Refining a nanobody against an NADPH-dependent F420 reductase

The surface this nanobody covers is a largely hydrophobic stretch of helix, the turn that follows it, and a neighbouring, more polar loop. It belongs to an NADPH-dependent F420 reductase from Methanofollis, and the sequence shown may be one domain of that protein. All structures and binding effects here come from computation rather than measurement.

Target sequence: MKVGIIGGTGGIGQGMALRLSQNHTVYIGSRKEEKAQAACEMCGYALKVLGLPFDLNPTTNQGVVDESEIVVFSIPAENLERTIDSLTGLEGKTIVSLMNPMVRTDYFKYNPPEDGSAALKLQKLLPDSKIVAAFNNIPAGKWQKLSEPLDYSVCVCSDDEDAKEKVIELVNTISELEAVNAGPLAVSPYIEAITPLVINIARFSKKRDVGVYFK

Starting nanobody: QVQLQESGGGLVQAGDSLRLSCAASGRTFSKYAMGWFRQAPGKEREFVAGINSNSRRTHYADFVKGRFTISRDNVKNTVYLQMNSLKPEDTAVYYCAAVRLGDDDDDDGLPVYWGQGTQVTVSS

Predicted starting complex, target first:
């Protein structure tokens, strides 16, 4: 599959690129193409040291939209509208939302927009796009830990059945990950809320890399 | 973060052998996959050899053709490149590389750490 990552030069974006590029054509997007080039070069060197195959392609965020079957938004939620406004060709695209709106007080609180979740807000902003919530609950630090197992469940939900199945297939190509169909996009608040819960568990139980696995 | 220092480079004749060493310090060496890259003047840096953190898996570029062997000593925190049957086209700066495969304390997200390089020159 052709998978592109909007804002793909960050830690999670590079970690996803390291894992997905082993079995897919991956595009790393950035506002500045030179940053995407540096990220692809660094990820490529790491994968070569590990003796792993890869297909990494630096481009702009618009290049990601133009080239990709699946577009992953790996950007802060506060930049979402500005990013959407800067892009063309999002109609009909399968777009992955991994956003977890939350605020920190004495503990982490789920903080959804009025629409009910970040994914539901994204679907409202892009009514002609196929929004899929996925990858929300993998601990950020685990993405780049290629020598450790990534044995978590990935809840996948969407109102578009074909887009949901495509993302489920994508998840299941990552070693040790298991996609679970969580139903319609209306379920996304539950998925997004898991992340502040597991962060609180890690903090108050003094654990690392807390995630979920459904048996 | 890991700090890397290469040694063992030099000038040799075609057909000779050299052993490169890369000493690692700073962080737990056993959590790193290690590799060697090389860069000749006017060329891109190219992969030579890699060894996974558990010392059981090695990987080599096709041009190596069995002439080089990568190994590691997790007690001495050192990775080695034994280079045999050297050819003039092996002339390059050789860089040690470390791939840190996860630590929640490191927020840089940098996938590869590099040494300073050591020059290998093979004359005809």
């Amino acid at each position: 599959m052709k998978v592109g990552i909007i804002g793909g030069t960050g830690g999670i974006g590079q970690g996803m690129a390291l894992r997905l590029s082993q079995n897919h054509t991956v595009y790393i997007g950035s506002r500045k193409e030179e940053k995407a080039q540096a990220a692809c070069e660094m990820c490529g060197y790491a994968l070569k040291v590990l003796g792993l195959p890869f297909d990494l392609n630096p481009t702009t965020n618009q290049g990601v939209v133009d080239e990709s079957e699946i577009v992953v938004f790996s950007i802060p939620a506060e930049n979402l509208e500005r990013t959407i406004d800067s892009l063309t060709g999002l109609e009909g695209k399968t777009i992955v939302s991994l956003m977890n709106p939350m605020v920190r007080t004495d503990y982490f609180k789920y903080n959804p927009p009025e629409d009910g979740s970040a994914a539901l807000k994204l679907q409202k902003l892009l009514p002609d796009s196929k929004i899929v919530a996925a990858f929300n609950n993998i601990p950020a630090g685990k993405w780049q830990k290629l020598s450790e197992p990534l044995d978590y469940s990935v809840c996948v939900c969407s109102d578009d059945e074909d887009a949901k199945e495509k993302v489920i297939e994508l998840v299941n190509t990552i070693s040790e990950l298991e996609a679970v169909n969580a139903g319609p996009l209306a379920v996304s608040p539950y998925i997004e809320a898991i992340t502040p819960l597991v962060i609180n568990i890690a903090r108050f139980s003094k654990k690392r890399d807390v995630g979920v696995y459904f048996k | 973060q890991v700090q890397l220092q290469e040694s063992g480079g030099g000038l040799v004749q075609a057909g000779d052998s050299l052993r490169l060493s890369c000493a690692a310090s700073g962080r737990t060496f056993s959590k790193y996959a290690m590799g060697w890259f090389r860069q000749a003047p006017g060329k891109e840096r190219e992969f030579v050899a890699g060894i996974n953190s558990n010392s059981r898996r090695t990987h080599y570029a096709d041009f190596v053709k069995g002439r080089f062997t990568i190994s590691r000593d997790n007690v001495k925190n050192t990775v080695y490149l034994q280079m045999n049957s050297l050819k003039p086209e092996d002339t390059a700066v050789y860089y040690c590389a470390a791939v840190r495969l996860g630590d929640d304390d490191d927020d840089d997200g940098l996938p590869v750490y590099w040494g300073q390089g050591t020059q290998v020159t093979v004359s005809s």

Residues are numbered sequentially along each chain, not by an antibody scheme. At the start, the nanobody's framework residues F37, F47 and W114 cover target Y45, K48 and V49, and H59 of CDR2 rests on target G51. From CDR3, V99, L110, P111 and V112 line the helix, while L101 meets target S147. Each step mutates the best design so far, called the reference.

We begin with G50Y, which appears to impair binding severely. G50, in CDR2, grazes target V49, and with tyrosine there the complex cannot be modelled reliably. Glycine has no side chain, so a plausible inference is that the interface leaves no room for a ring. The starting design remains the reference.

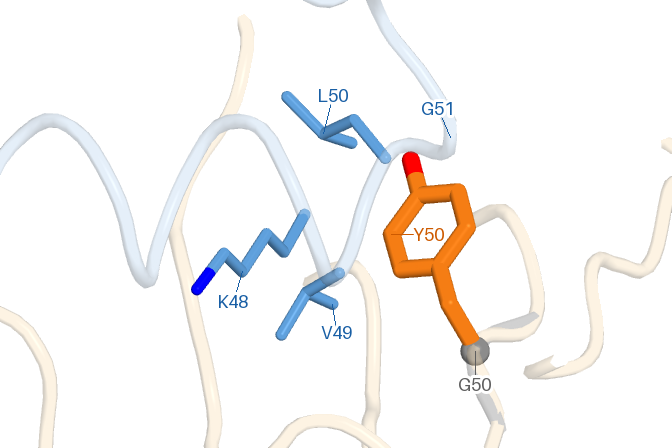
G50Y laid onto the earlier pose near target V49 and L50, with the old residue in gray, the new in orange and target residues in blue. Only one of the repeated predictions is pictured each time, with dashes for its possible hydrogen bonds; only those that persist from model to model count as bonds in the text.

For the G102K and L110N variant, predicted affinity relative to the reference falls. In CDR3, G102 brushes target K145 and L110 lies against target M42. The variant has no dependable pose. Lysine may be repelled by K145, and polar asparagine is a poor partner for methionine, but the two effects cannot be separated. Both mutations are dropped.

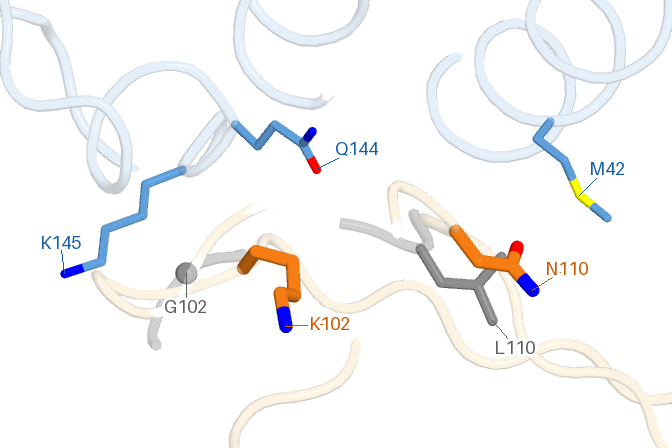
G102K and L110N with target M42, Q144 and K145.

The V99Y and G102N variant is predicted to be a far worse binder than the reference. V99 nestles among target A46, V49 and L50, a nonpolar patch that tyrosine could overfill. Asparagine at 102, near target K145, would also restrict a backbone that glycine leaves flexible. No clear binding arrangement emerges, and neither mutation is kept.

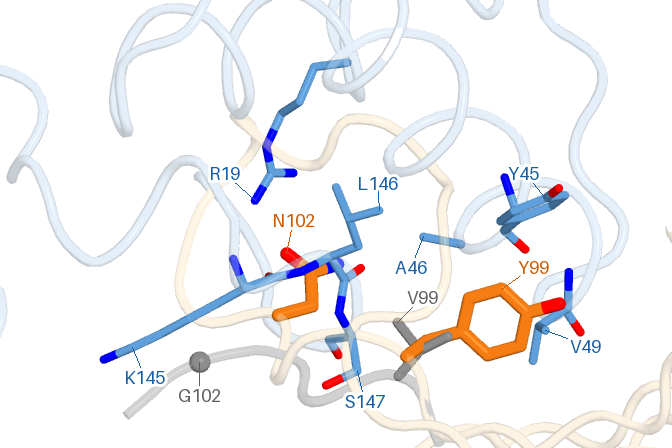
V99Y and G102N laid onto the earlier pose near target A46, V49 and K145.

Under H59Y and G102E, computed affinity goes down sharply. H59 sits against target G51, and tyrosine is longer. Glutamate at 102 might in principle pair with target K145, but the variant yields no trustworthy pose in which to check. Every replacement of G102 has come with a second mutation, so a need for glycine remains only a suspicion. The reference stands.

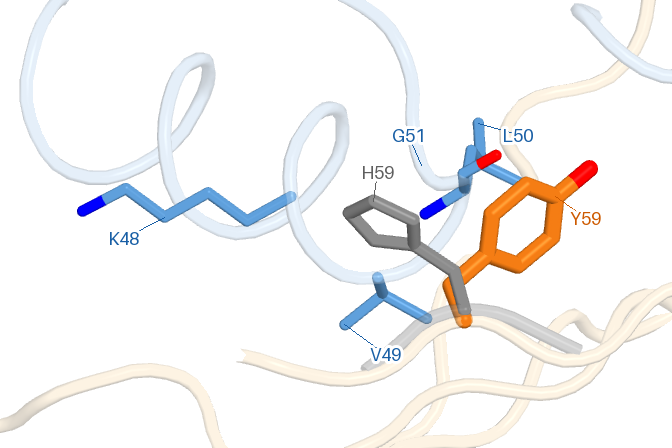
H59Y laid onto the earlier pose near target L50 and G51.

With G35W and S53Q, affinity is expected to decrease greatly. G35, in CDR1, just reaches target V49, while S53, in CDR2, has no lasting contact. The variant's placement is uncertain. Putting the largest side chain so near the helix is the likelier cause, though this step cannot prove it, and the pair is discarded.

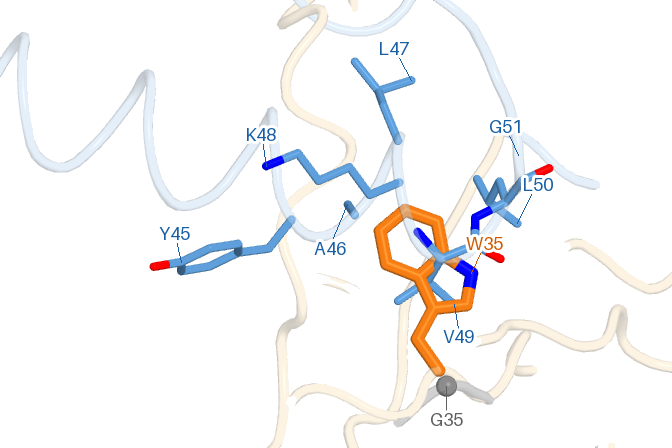
G35W laid onto the earlier pose near target Y45 to G51.

The pair D104E and D105S is likely a wash. In CDR3, D104 skims target K145 and R208, and D105 has no steady partner. Afterwards, E104 makes a hydrogen bond with K145 involving the backbone, and S105 lightly touches K145 and R208. This polar edge seems to tolerate rearrangement without rewarding it, so the reference is unchanged.

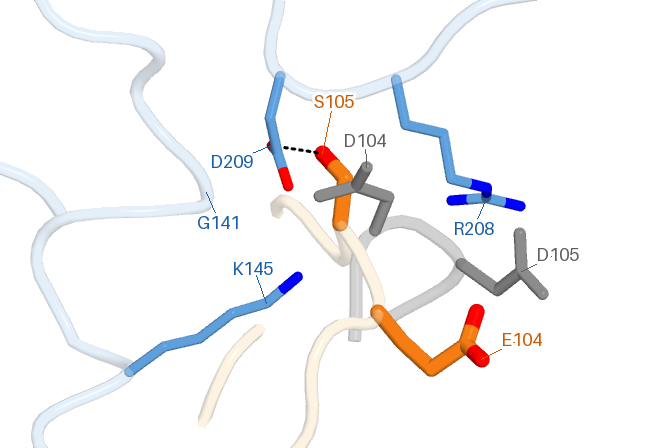
D104E and D105S near target K145 and R208, with the old binder laid onto the new pose.

L101E with D104Y appears to impair binding heavily. The first puts a charge where leucine lies against target S147, and the second removes an acid from beside target K145 and R208. Either could be costly, and without a reliable model of the complex the blame stays unassigned. Neither goes forward.

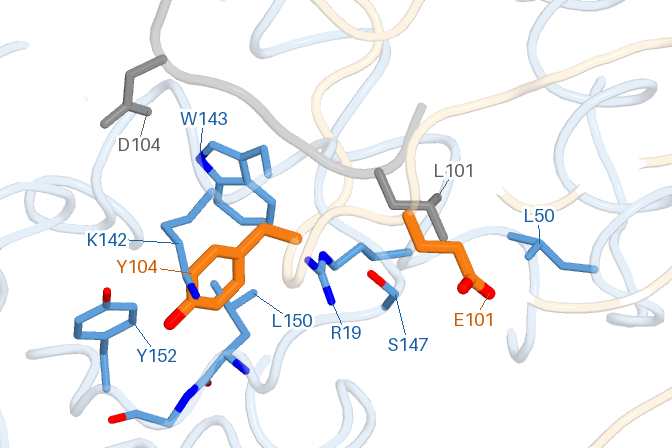
L101E and D104Y laid onto the earlier pose near target L50, K142 and S147.

For the G50I and H59S variant, modelled affinity falls steeply. Isoleucine adds bulk beside target V49, serine removes the ring that covers target G51, and the nanobody finds no settled position. The result fits the crowding suspected for G50Y, although losing H59 may also matter. The variant is set aside.

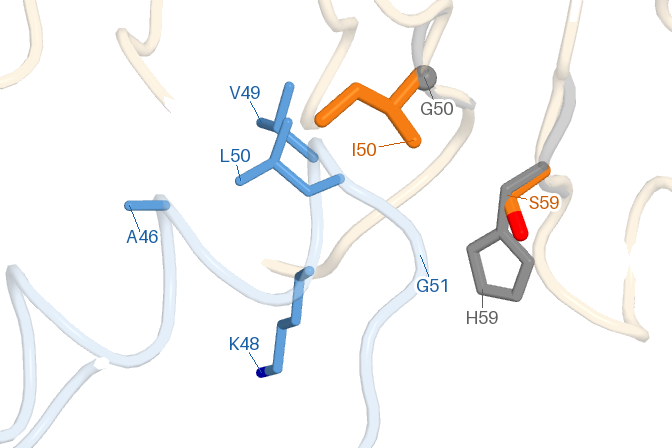
G50I and H59S laid onto the earlier pose near target V49, L50 and G51.

The single V99Y variant is computed to be a much worse binder than the reference. Valine's fit against target A46, V49 and L50 again gives way to an unresolved complex. Tyrosine alone is therefore enough to account for the earlier loss with G102N, probably through its size. Valine stays.

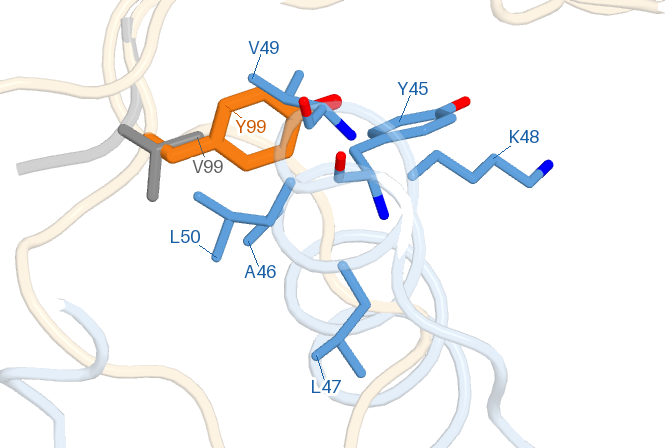
V99Y laid onto the earlier pose near target A46, V49 and L50.

Under D108N, predicted affinity goes up. Neither aspartate nor asparagine at this CDR3 position holds a steady contact with the target, so the contacts do not explain the gain. Removing one charge from a run of aspartates may ease repulsion within the loop. The D108N design becomes the reference.

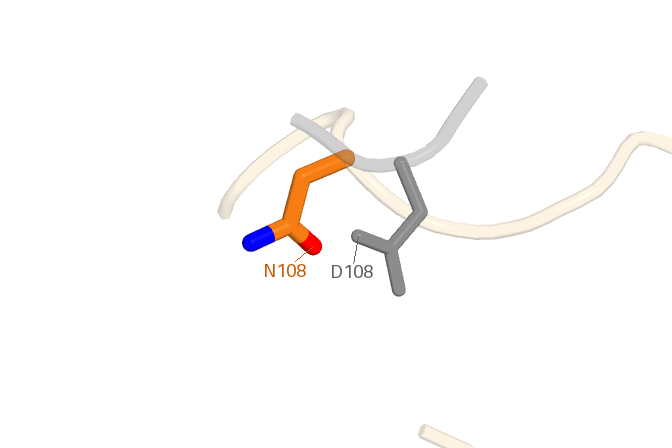
D108N, with no target residue close enough to be drawn.

With N52E and V99I, affinity will probably decrease a great deal. N52, in CDR2, has no regular target partner, and isoleucine adds just one carbon to the valine facing target A46, V49 and L50. Even so, no credible pose results, and the contacts cannot say which mutation is responsible. The reference keeps N52 and V99.

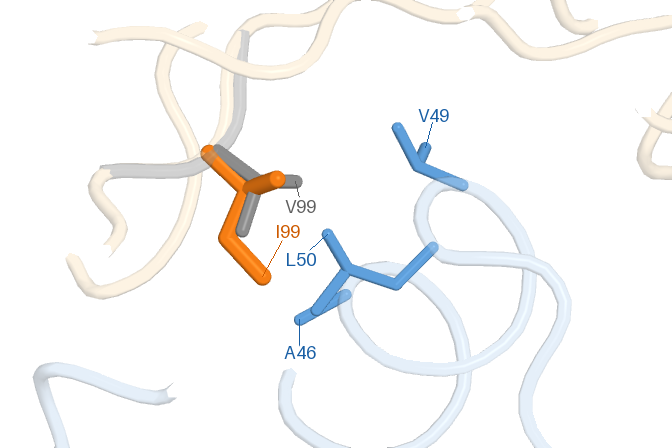
V99I laid onto the earlier pose near target A46, V49 and L50.

N52E with P111F is likely a large improvement. In the reference, P111 of CDR3 only grazes target Q14, M42, A46 and Q144. Phenylalanine presses against all of them and reaches target L18 and C43, while E52 merely brushes target L50. Elsewhere, D103 gains a salt bridge with target R208, though V99 loses its hold on target L50 and V112 on target Y45. Filling a mostly nonpolar hollow is the natural explanation, but P111F is not tested alone. Both mutations enter the reference.

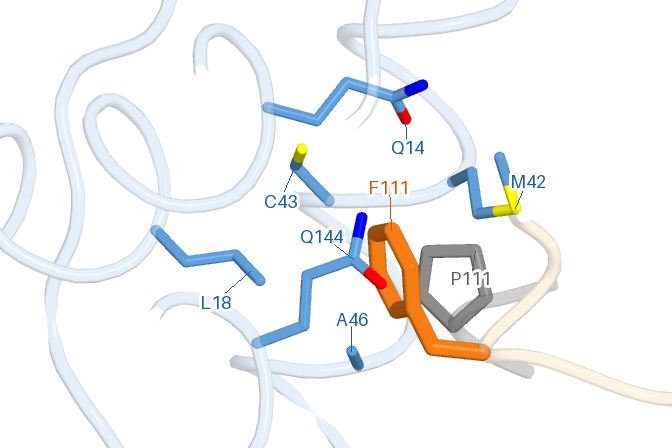
P111F among target Q14, L18, M42, C43, A46 and Q144.

L110V appears to have essentially no effect on binding. Leucine rests on target M42. With valine the pose shifts, and the residue contacts target L18, M42 and C43 and forms a backbone hydrogen bond with target Q14. Meanwhile L101 loses its contacts with target L50 and S147, including a hydrogen bond. Gains and losses seem to cancel, and L110 is retained.

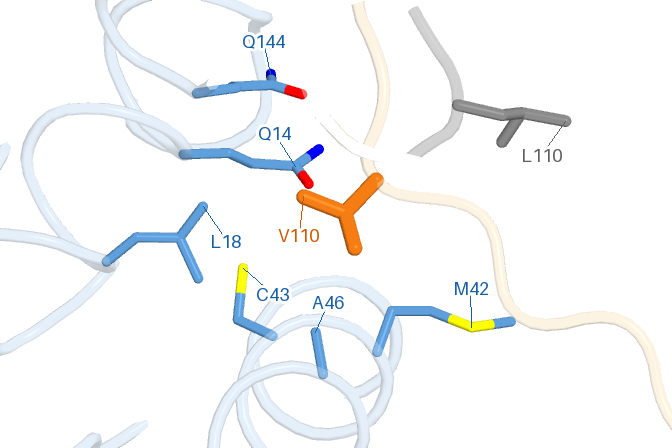
L110V near target Q14, L18, M42 and C43.

For the V99I and G109R variant, predicted affinity stays about level. Isoleucine covers target A46 and V49 as valine does. G109, in CDR3, skims target Q144, and arginine adds only glancing contacts with target T9, G10, G11 and Q14. The pose moves: E52 settles on target L50, D104 forms a salt bridge with target R208, and N108 makes a backbone hydrogen bond with target Q144, but L101 again lets go of target L50 and S147. Isoleucine can thus fit at 99 in this setting, so its earlier pairing with N52E seems to have suffered from context. Neither mutation is adopted.

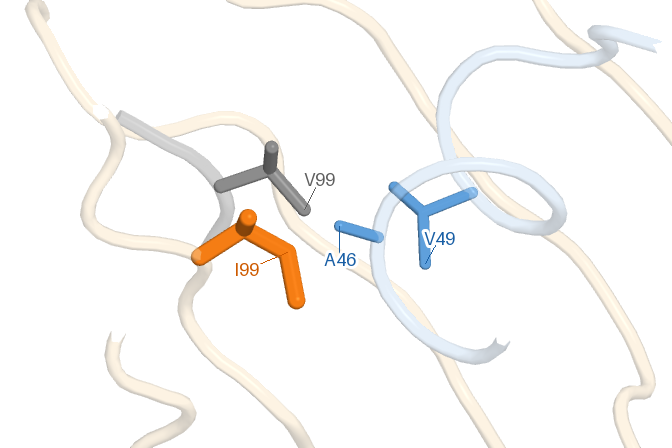
V99I beside target A46 and V49.

The G35V variant is predicted to be a far worse binder than the reference. Where glycine just meets target V49, valine leaves the complex without a well-defined pose. Together with G35W, this suggests that even modest bulk crowds the interface or the nanobody's own fold. G35 is kept.

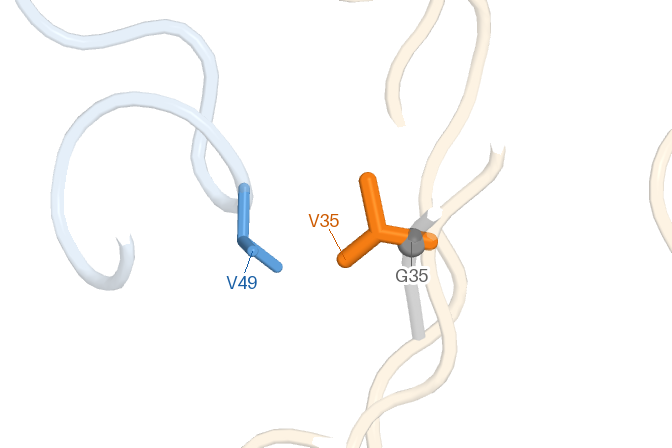
G35V beside target V49.

Under G109S and F111L, computed affinity goes up. Serine gives up glycine's faint contact with target Q144. Leucine keeps target L18, M42 and A46 but no longer bears on target Q14, C43 or Q144. A smaller, flexible side chain may suit the hollow's nonpolar core better, though the contacts alone do not explain the gain and serine may contribute. Both mutations are kept.

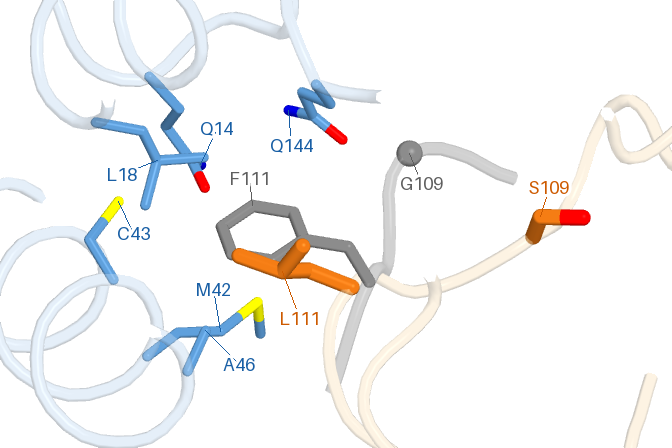
G109S and F111L near target L18, M42, A46 and Q144.

This design is the best of the run. It carries N52E, D108N, G109S and P111L, has a confidently modelled interface, and is predicted to bind far better than the start.

Final nanobody: QVQLQESGGGLVQAGDSLRLSCAASGRTFSKYAMGWFRQAPGKEREFVAGIESNSRRTHYADFVKGRFTISRDNVKNTVYLQMNSLKPEDTAVYYCAAVRLGDDDDDNSLLVYWGQGTQVTVSS

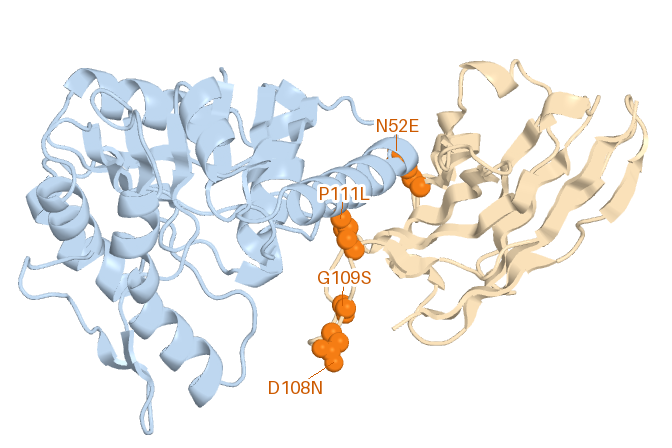
The final complex, with the target in pale blue, the nanobody in pale orange and side chains that differ from the start as orange spheres.

Against this target, the predictions favor close hydrophobic cover of the helix. The nanobody's aromatic F37, F47 and W114 shield target Y45, K48 and V49, while compact V99 and V112 flank target A46. Position 111 does best with a nonpolar side chain reaching target L18, M42 and A46, with leucine in the top design. H59 hydrogen-bonds to the backbone of target L50, and L101 links that residue to the loop at target L146 and S147, where it makes backbone hydrogen bonds.

At the polar edge, the predictions favor complementary partners: R100 hydrogen-bonds to target Q144, and D103 and D105 form salt bridges with target K145 and R208, respectively. More acid is not necessarily better, since D103 also lies near target E148 and D209, and neutral asparagine is preferred at 108. What the predictions most clearly disfavor is bulk around target V49, so keep glycine at nanobody positions 35 and 50 and avoid tyrosine at 99.